Interviewer: What is the target, and where does the binder sit?

Designer: It is a methyltransferase type 11 domain-containing protein from Streptomycetaceae. An 82-residue minibinder lays its first strand alongside a target strand and rests a helix on the neighboring surface. No binder here has been made or tested; structures and outcomes alike are computed.

Interviewer: The target sequence is: MLEIGCGTGRALAHLAQRGVKATGVDLSPVMVARTTERWGATGAQFHCAEVLDYLGSTAEAYDAVYSIFGAAWFTDPSKLFPLVRKRLNPGGVFVFSQPPAIPGAYGPQGMYKGGFAGKAMFTYRYSYRPPVWERLLTRAGFATAEARILDAPTPGHIGTLLARAQA

The starting binder is: PPEFKGGRVLFEVHLEYNEDYSYRVILAIKNGKLNALVEFYDKETKEVLEIYETEFDKLEPTLRERVTLMVEYLIYLYYNYQ

A model of the two together, with the target as the first chain:
């Protein structure tokens, strides 16, 4: 299984502890070093790479790829989704969760945030309505795609976009 | 990242006008003041139909309010989902 934008590595560690072959990719060398030290005994593997570069160059294929507030939120889906599809075995699944679009604010939304190597970086977050996410997935070659917004348990808080696609 | 001549870019937001058109608003500090570069574009073709630069406080009030809300949301996301 592959997590794209694996952050703290906690989700991967849970999978590895249950005997799942778990691989994570994150852009941050500091984060990868920290998560490798903390979770390496579980058998989880962590790579420091830009997600498009990793998916474009790896020889590995996966039964599942997932993004939990991860690379699917920060990466242009027109570039990401075809590469995720390419790295899935037949019948493999892609699942991601991230914030839903604010009504009327669709596409890339950008700001400066703290960057790796001590330099601030201008980064985008991608937000679309659920049917648009489904269309982007099917155009990338997934056989099925479903997306929906899960309401927050606390009234007035933002929900969560959940998407699932099958190769 | 977007360019803003003579300014340091802070934000870029995309705000739907209708099913065909959107605004792209780039916010930057220029000469110590917040400025906006506004593009009105066709969502399908990406053709820019109108472009102008103004001080943020002089933006049309409805557009200014929408930009403000989106900026506040982006800042919220930064602090809550690092």
């Amino acid at each position: 299984m592959l997590e794209i934008g694996c952050g703290t590595g906690r989700a991967l560690a849970h999978l590895a502890q249950r005997g799942v072959k778990a691989t994570g990719v994150d852009l941050s060398p500091v984060m990868v070093a920290r998560t490798t030290e903390r979770w390496g005994a579980t058998g989880a593997q962590f790579h420091c790479a830009e997600v498009l570069d990793y998916l474009g160059s790896t020889a590995e294929a996966y039964d599942a790829v997932y993004s939990i507030f991860g690379a699917a939120w920060f990466t242009d889906p027109s570039k990401l989704f075809p590469l995720v599809r390419k790295r899935l075995n037949p019948g493999g699944v892609f699942v991601f969760s991230q914030p839903p679009a604010i009504p009327g604010a669709y596409g890339p939304q950008g700001m400066y945030k703290g960057g790796f190597a001590g330099k601030a970086m201008f980064t985008y977050r991608y937000s679309y309505r659920p049917p648009v996410w489904e269309r982007l997935l099917t155009r990338a070659g997934f056989a099925t795609a479903e997306a929906r917004i899960l309401d927050a348990p606390t009234p007035g808080h933002i929900g969560t976009l959940l998407a699932r696609a099958q190769a | 990242p977007p360019e803003f001549k003579g300014g340091r870019v802070l934000f870029e937001v995309h705000l739907e006008y209708n099913e065909d058109y959107s605004y792209r608003v780039i916010l930057a500090i220029k000469n110590g003041k917040l400025n906006a570069l506004v593009e009105f574009y066709d969502k399908e073709t990406k053709e820019v139909l109108e472009i102008y630069e103004t001080e943020f406080d002089k933006l049309e009030p409805t557009l200014r309010e929408r930009v403000t809300l989106m900026v506040e949301y982006l800042i919220y996301l930064y602090y809550n989902y690092q």

Each round is compared with the incumbent, the best design so far. Binder P2, in a loop, rests against target F122. Does the binder bind better with P2Q?

Designer: No, predicted binding is worse. Glutamine only grazes F122, although binder R8 gains contact with target Y112. Proline's rigid ring probably suits the aromatic surface better.

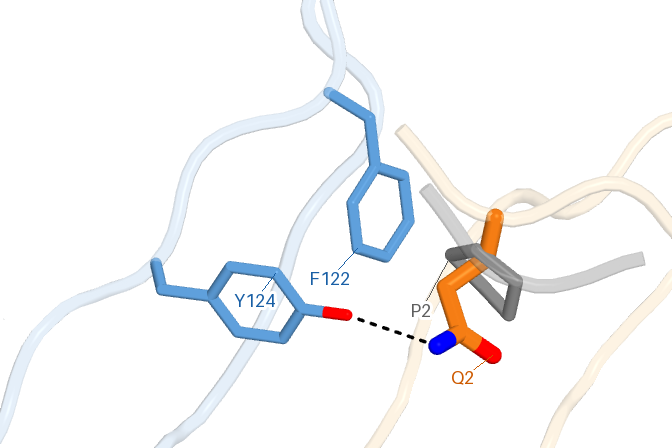
P2Q, with the old side chain gray, the new one orange, and target F122 and Y124 blue. Dashes in these pictures mark polar contacts in a single prediction; the text counts only contacts that most of the models share.

Interviewer: On the strand, binder E12 pairs its backbone with target G110, lies against F122 and Y124, and hydrogen-bonds to Y124. Should I expect E12G to leave binding intact, or change it?

Designer: Expect a change for the worse. Glycine keeps only the backbone bond, and binder M70 loses target A105. Backbone pairing alone seems insufficient here.

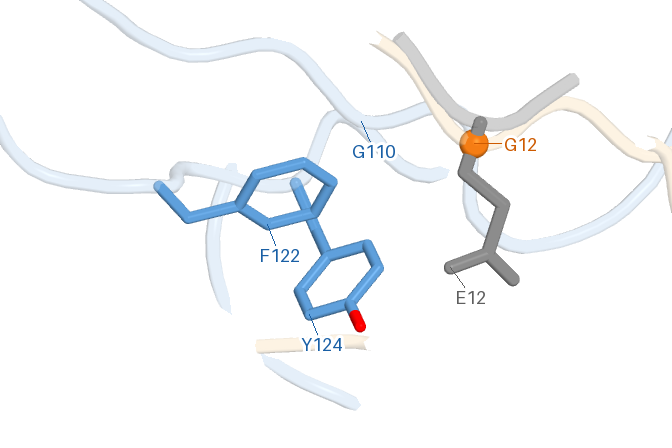
E12G beside target G110, F122 and Y124.

Interviewer: Binder L10, also on the strand, shares a backbone hydrogen bond with target Y112. Does the L10Q variant lose affinity?

Designer: No, it gains predicted affinity and becomes the incumbent. Glutamine merely brushes target G110, M111, Y112 and F122, without that bond, so the contacts don't explain the gain.

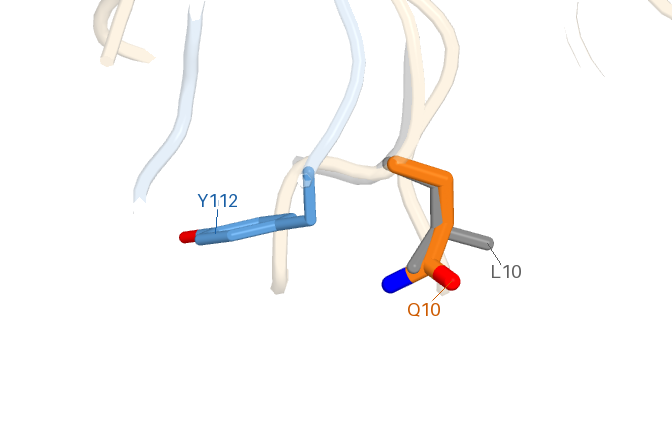
L10Q beside target Y112.

Interviewer: Binder P2 still leans on target F122. Is P2M likely to hurt the interaction?

Designer: Yes, it is predicted to hurt badly. Methionine finds no lasting contact, and binder Y81 loses target I158, though binder Q10 bonds to target Y112's backbone. Hydrophobicity apparently cannot replace proline's shape.

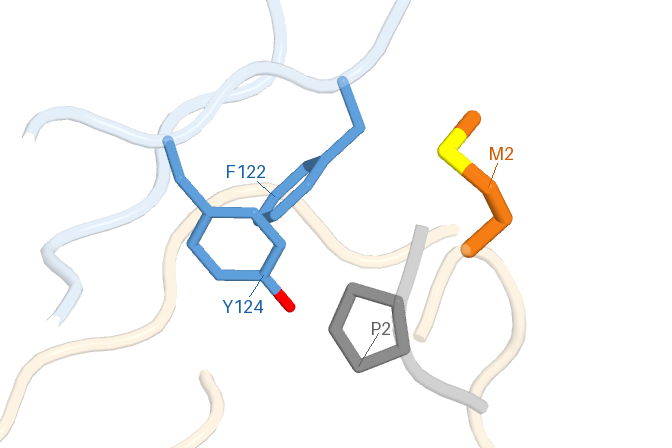
P2M beside target F122 and Y124.

Interviewer: Binder E16, on the strand, pairs with target G104's backbone, touches G104 and Y106, and forms a salt bridge with R129. Should P2D/E16D, which also replaces the proline against target F122, be avoided?

Designer: Yes, predicted binding drops sharply. D2 has no stable contact, and the shorter D16 loses only the salt bridge. Binder Q10 and M70 gain contacts with target Y112 and I102, respectively. Either edit could contribute, though losing proline has already proved costly in the models.

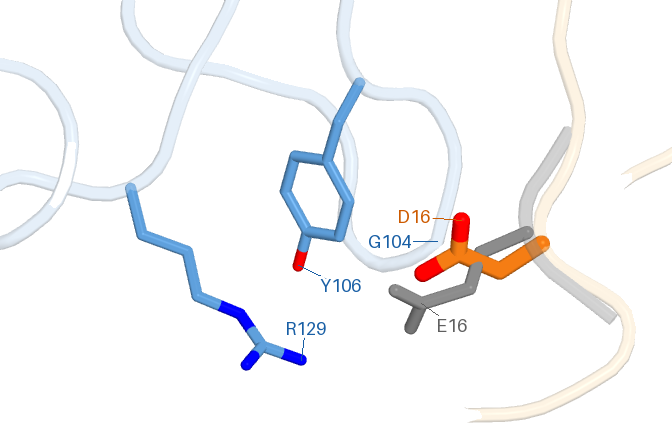
E16D beside target G104, Y106 and R129.

Interviewer: Binder strand residue F11 meets target M111, and binder helix residue M70 meets target Q109. Is binding better with F11M/M70R?

Designer: No, it is predicted to be far worse. The binder cannot be placed reliably, so there are no new contacts to read. Losing an aromatic ring or putting a charge into the interface might be responsible.

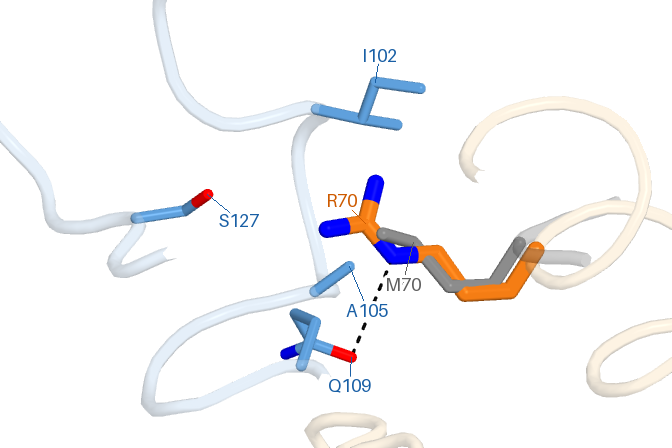
M70R beside target I102, A105, Q109 and S127.

Interviewer: Binder Q10 skims the target around Y112, while binder E12 engages target G110, F122 and Y124. Should Q10M/E12D leave binding intact, or change it?

Designer: The prediction changes for the worse. M10 lies against Y112 and bonds to its backbone, while D12 retains all of glutamate's contacts. Those contacts offer no clear reason for the decline.

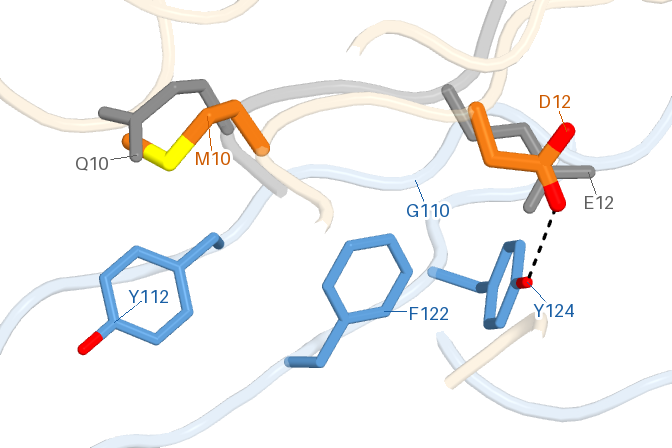
Q10M/E12D beside target G110, Y112, F122 and Y124.

Interviewer: Binder F11 sits against target M111. Does F11N lose affinity?

Designer: Yes, computed affinity is lost. Asparagine makes only glancing contact with target G110, M111 and F122. A small polar amide probably covers methionine less well than a phenyl ring does.

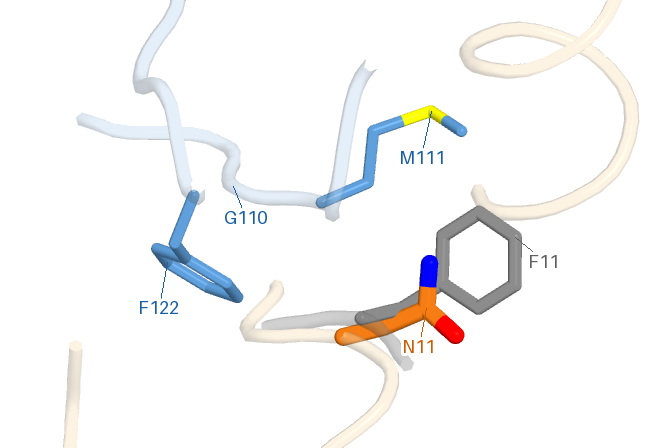
F11N beside target G110, M111 and F122.

Interviewer: Binder Q10 brushes the target around Y112, and binder Y76, on the helix, grazes target I158. Is Q10N/Y76F likely to hurt?

Designer: Yes, it hurts modelled binding. N10 makes the backbone bond to Y112, and F76 still only grazes I158. The contacts don't reveal which edit is responsible, or why.

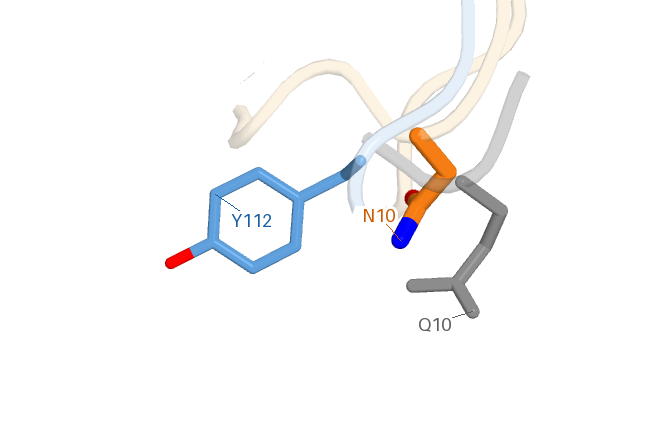
Q10N beside target Y112.

Interviewer: Binder E12 pairs with target G110, touches F122 and hydrogen-bonds to Y124. Should E12K be avoided?

Designer: Yes, predicted binding falls steeply, and no trustworthy placement emerges. Lysine reverses the charge and cannot accept a hydrogen bond from tyrosine as glutamate can, which may be the cause.

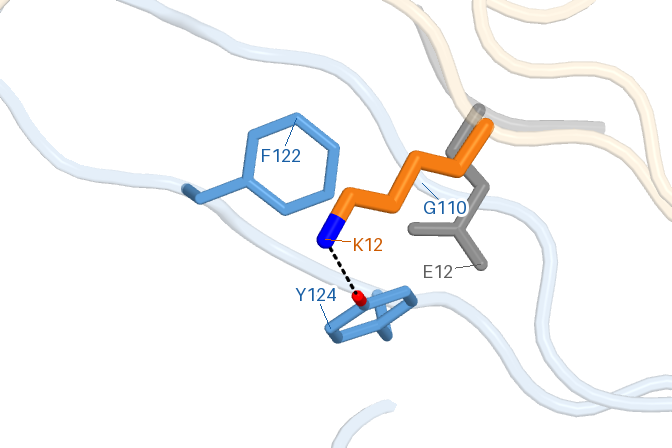
E12K beside target G110, F122 and Y124.

Interviewer: Binder V9, on the strand, touches target F122, as does binder E12, which also bonds to target G110 and Y124. Does V9P/E12A bind better?

Designer: No, worse in the prediction. P9 only skims target Y112 and F122, and A12 keeps G110 and F122 but loses Y124. Binder R8 and Q10 both gain hydrogen bonds to target Y112. Proline may disturb the strand, and losing Y124 may also matter.

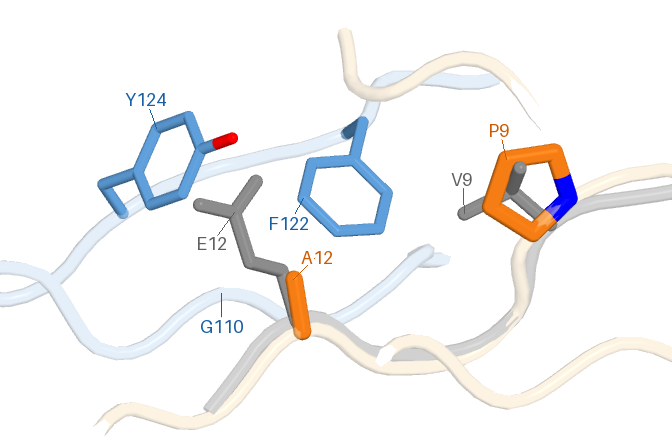
V9P/E12A beside target G110, F122 and Y124.

Interviewer: With binder E12 still engaging target G110, F122 and Y124, should I expect E12R to leave binding intact, or change it?

Designer: Expect a large change for the worse. As with lysine, the binder's position is uncertain. Both positive residues fare worse than glycine, suggesting that their charge or length costs more than simply losing glutamate's contacts.

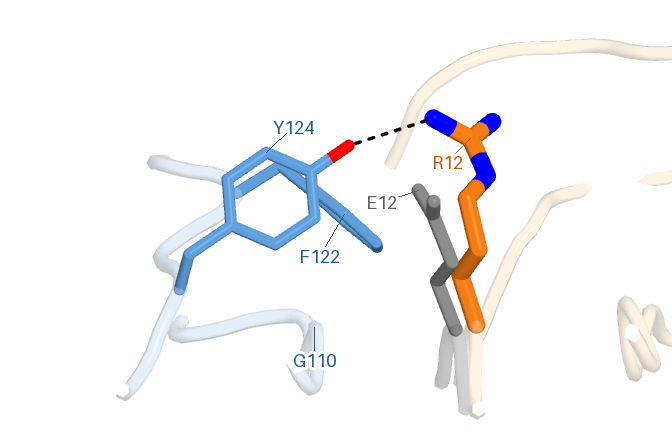
E12R beside target G110, F122 and Y124.

Interviewer: Binder V13, on the strand, just reaches target Q109, and binder M70 rests against it. Does V13I/M70Y lose affinity?

Designer: Yes, much of the predicted affinity is lost. I13 remains marginal, Y70 contacts target I102, A105 and Q109, and binder Q10 bonds to target Y112's backbone. The added bulk may crowd this region, since more contact need not mean a better fit.

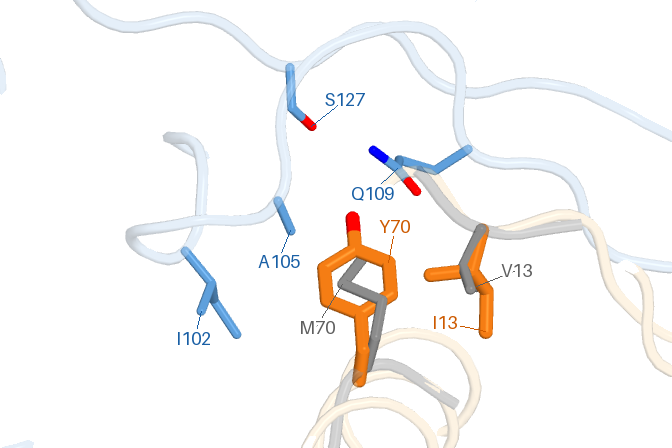
V13I/M70Y beside target I102, A105, Q109 and S127.

Interviewer: Binder Q10 lightly touches target G110, M111, Y112 and F122. Is Q10V likely to hurt the interaction?

Designer: Yes, it is expected to hurt. V10 bonds to Y112's backbone, and binder L77 gains target R125. Leucine, methionine and asparagine also make that bond in designs that trail the incumbent, so glutamine's advantage remains unexplained.

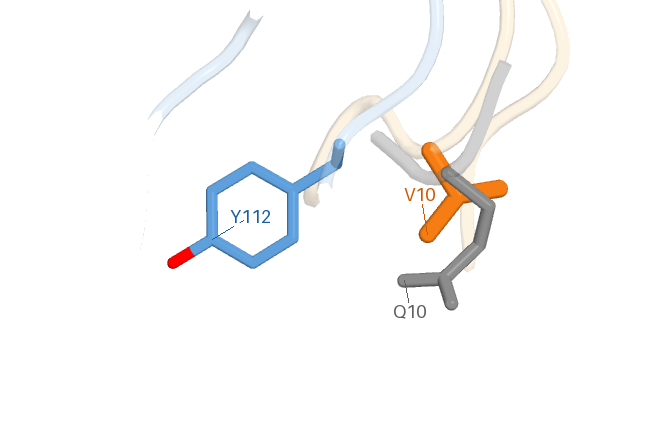
Q10V beside target Y112.

Interviewer: On the binder helix, L69 has no consistent target contact, while Y78 lies against target M111 and K113. Should L69A/Y78T be avoided?

Designer: No, it boosts predicted binding, and both edits join L10Q in the incumbent. T78 keeps M111, gives up K113 and hydrogen-bonds to target R125, while A69 remains out of contact. Threonine's short hydroxyl-bearing side chain may suit that arginine, but neither edit can take the credit alone.

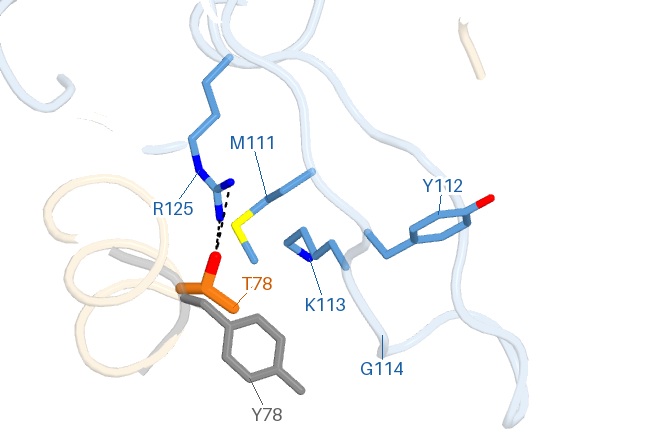
Y78T beside target M111, Y112, K113, G114 and R125.

Interviewer: In this incumbent, binder M70 touches target A105 and Q109, and its helix neighbor E72 has no lasting contact. Does the binder bind better with M70A/E72N?

Designer: Yes, predicted binding is better, and both edits carry forward. A70 only brushes target I102 and A105, and N72 stays clear. Binder H14 gains a backbone bond to target Y106, and binder L74 reaches target G110 and M111, although binder E16 no longer nestles against target G104. A smaller residue at 70 may let the binder settle closer. That fits the poor showing of the arginine and tyrosine variants, but each comes with another edit.

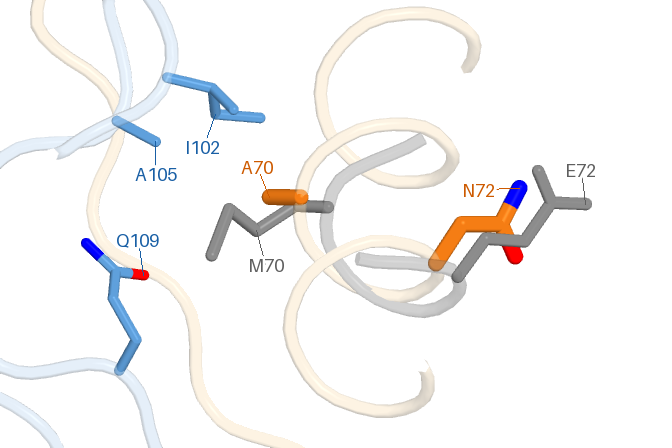
M70A/E72N beside target I102, A105 and Q109.

Interviewer: Binder E16 now pairs with target G104 and touches Y106, while binder T78 contacts target M111 and bonds to R125. Should E16D/T78S leave binding intact, or change it?

Designer: It leaves predicted binding about the same, so the incumbent stays. D16 keeps both contacts. S78 keeps M111 but loses the R125 bond, and binder L74 and I75 lose target G110 and M111, respectively. The R125 bond therefore seems dispensable, and this incumbent has no salt bridge at 16 for aspartate to lose.

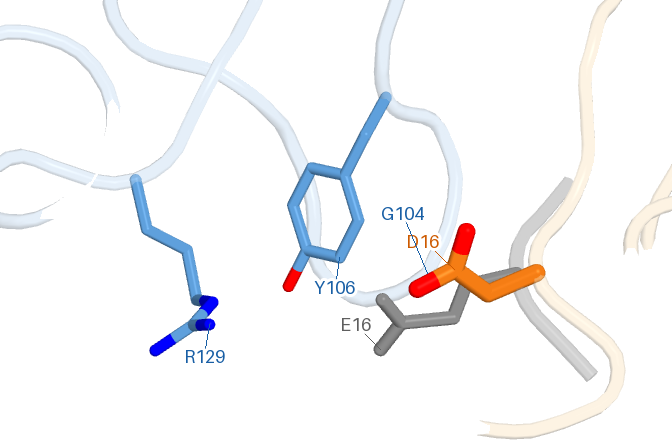
E16D beside target G104, Y106 and R129.

Interviewer: Which design comes out best overall?

Designer: The one carrying L10Q/L69A/M70A/E72N/Y78T. It is predicted to bind far better than the start, and its interface is modelled with confidence.

Its sequence is: PPEFKGGRVQFEVHLEYNEDYSYRVILAIKNGKLNALVEFYDKETKEVLEIYETEFDKLEPTLRERVTAAVNYLIYLTYNYQ

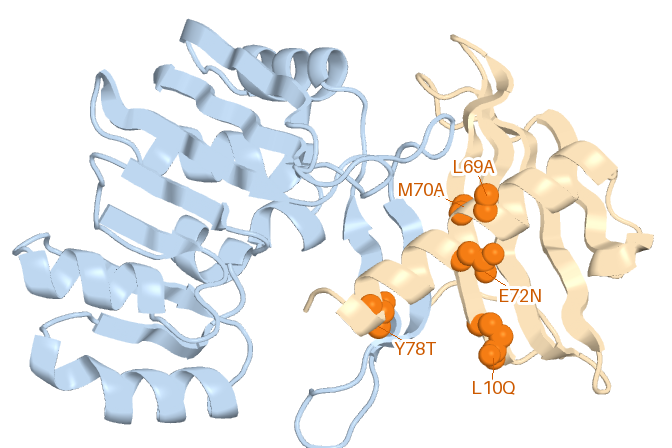
The final complex, with the target pale blue, the binder pale orange, and side chains that differ from the start as orange spheres.

Interviewer: What does this target want from a binder?

Designer: The predictions favor a strand whose backbone bonds to target G104, Y106, Q109 and G110, through binder positions 12, 14 and 16. Around target F122 and Y124, they favor proline at binder position 2 and glutamate at 12, with V9 alongside. Target M111 is covered by the binder's aromatic F11, together with L74, I75 and T78. Glutamine does best among the residues tried at 10, for unclear reasons, and either acidic residue seems acceptable at 16 in the final setting.

On the helix, the favored designs have small residues at 70 and 78, though that evidence comes from paired edits. Binder Y73, L77 and Y81 cover a largely hydrophobic patch of target F69, W73, P99, I102 and I158, but no round varies them.

The predictions argue against replacing the binder's P2, putting a small polar residue at 11, or removing the side chain at 12, and strongly against a positive charge there. More tentatively, they disfavor proline at 9 and bulky residues at 70.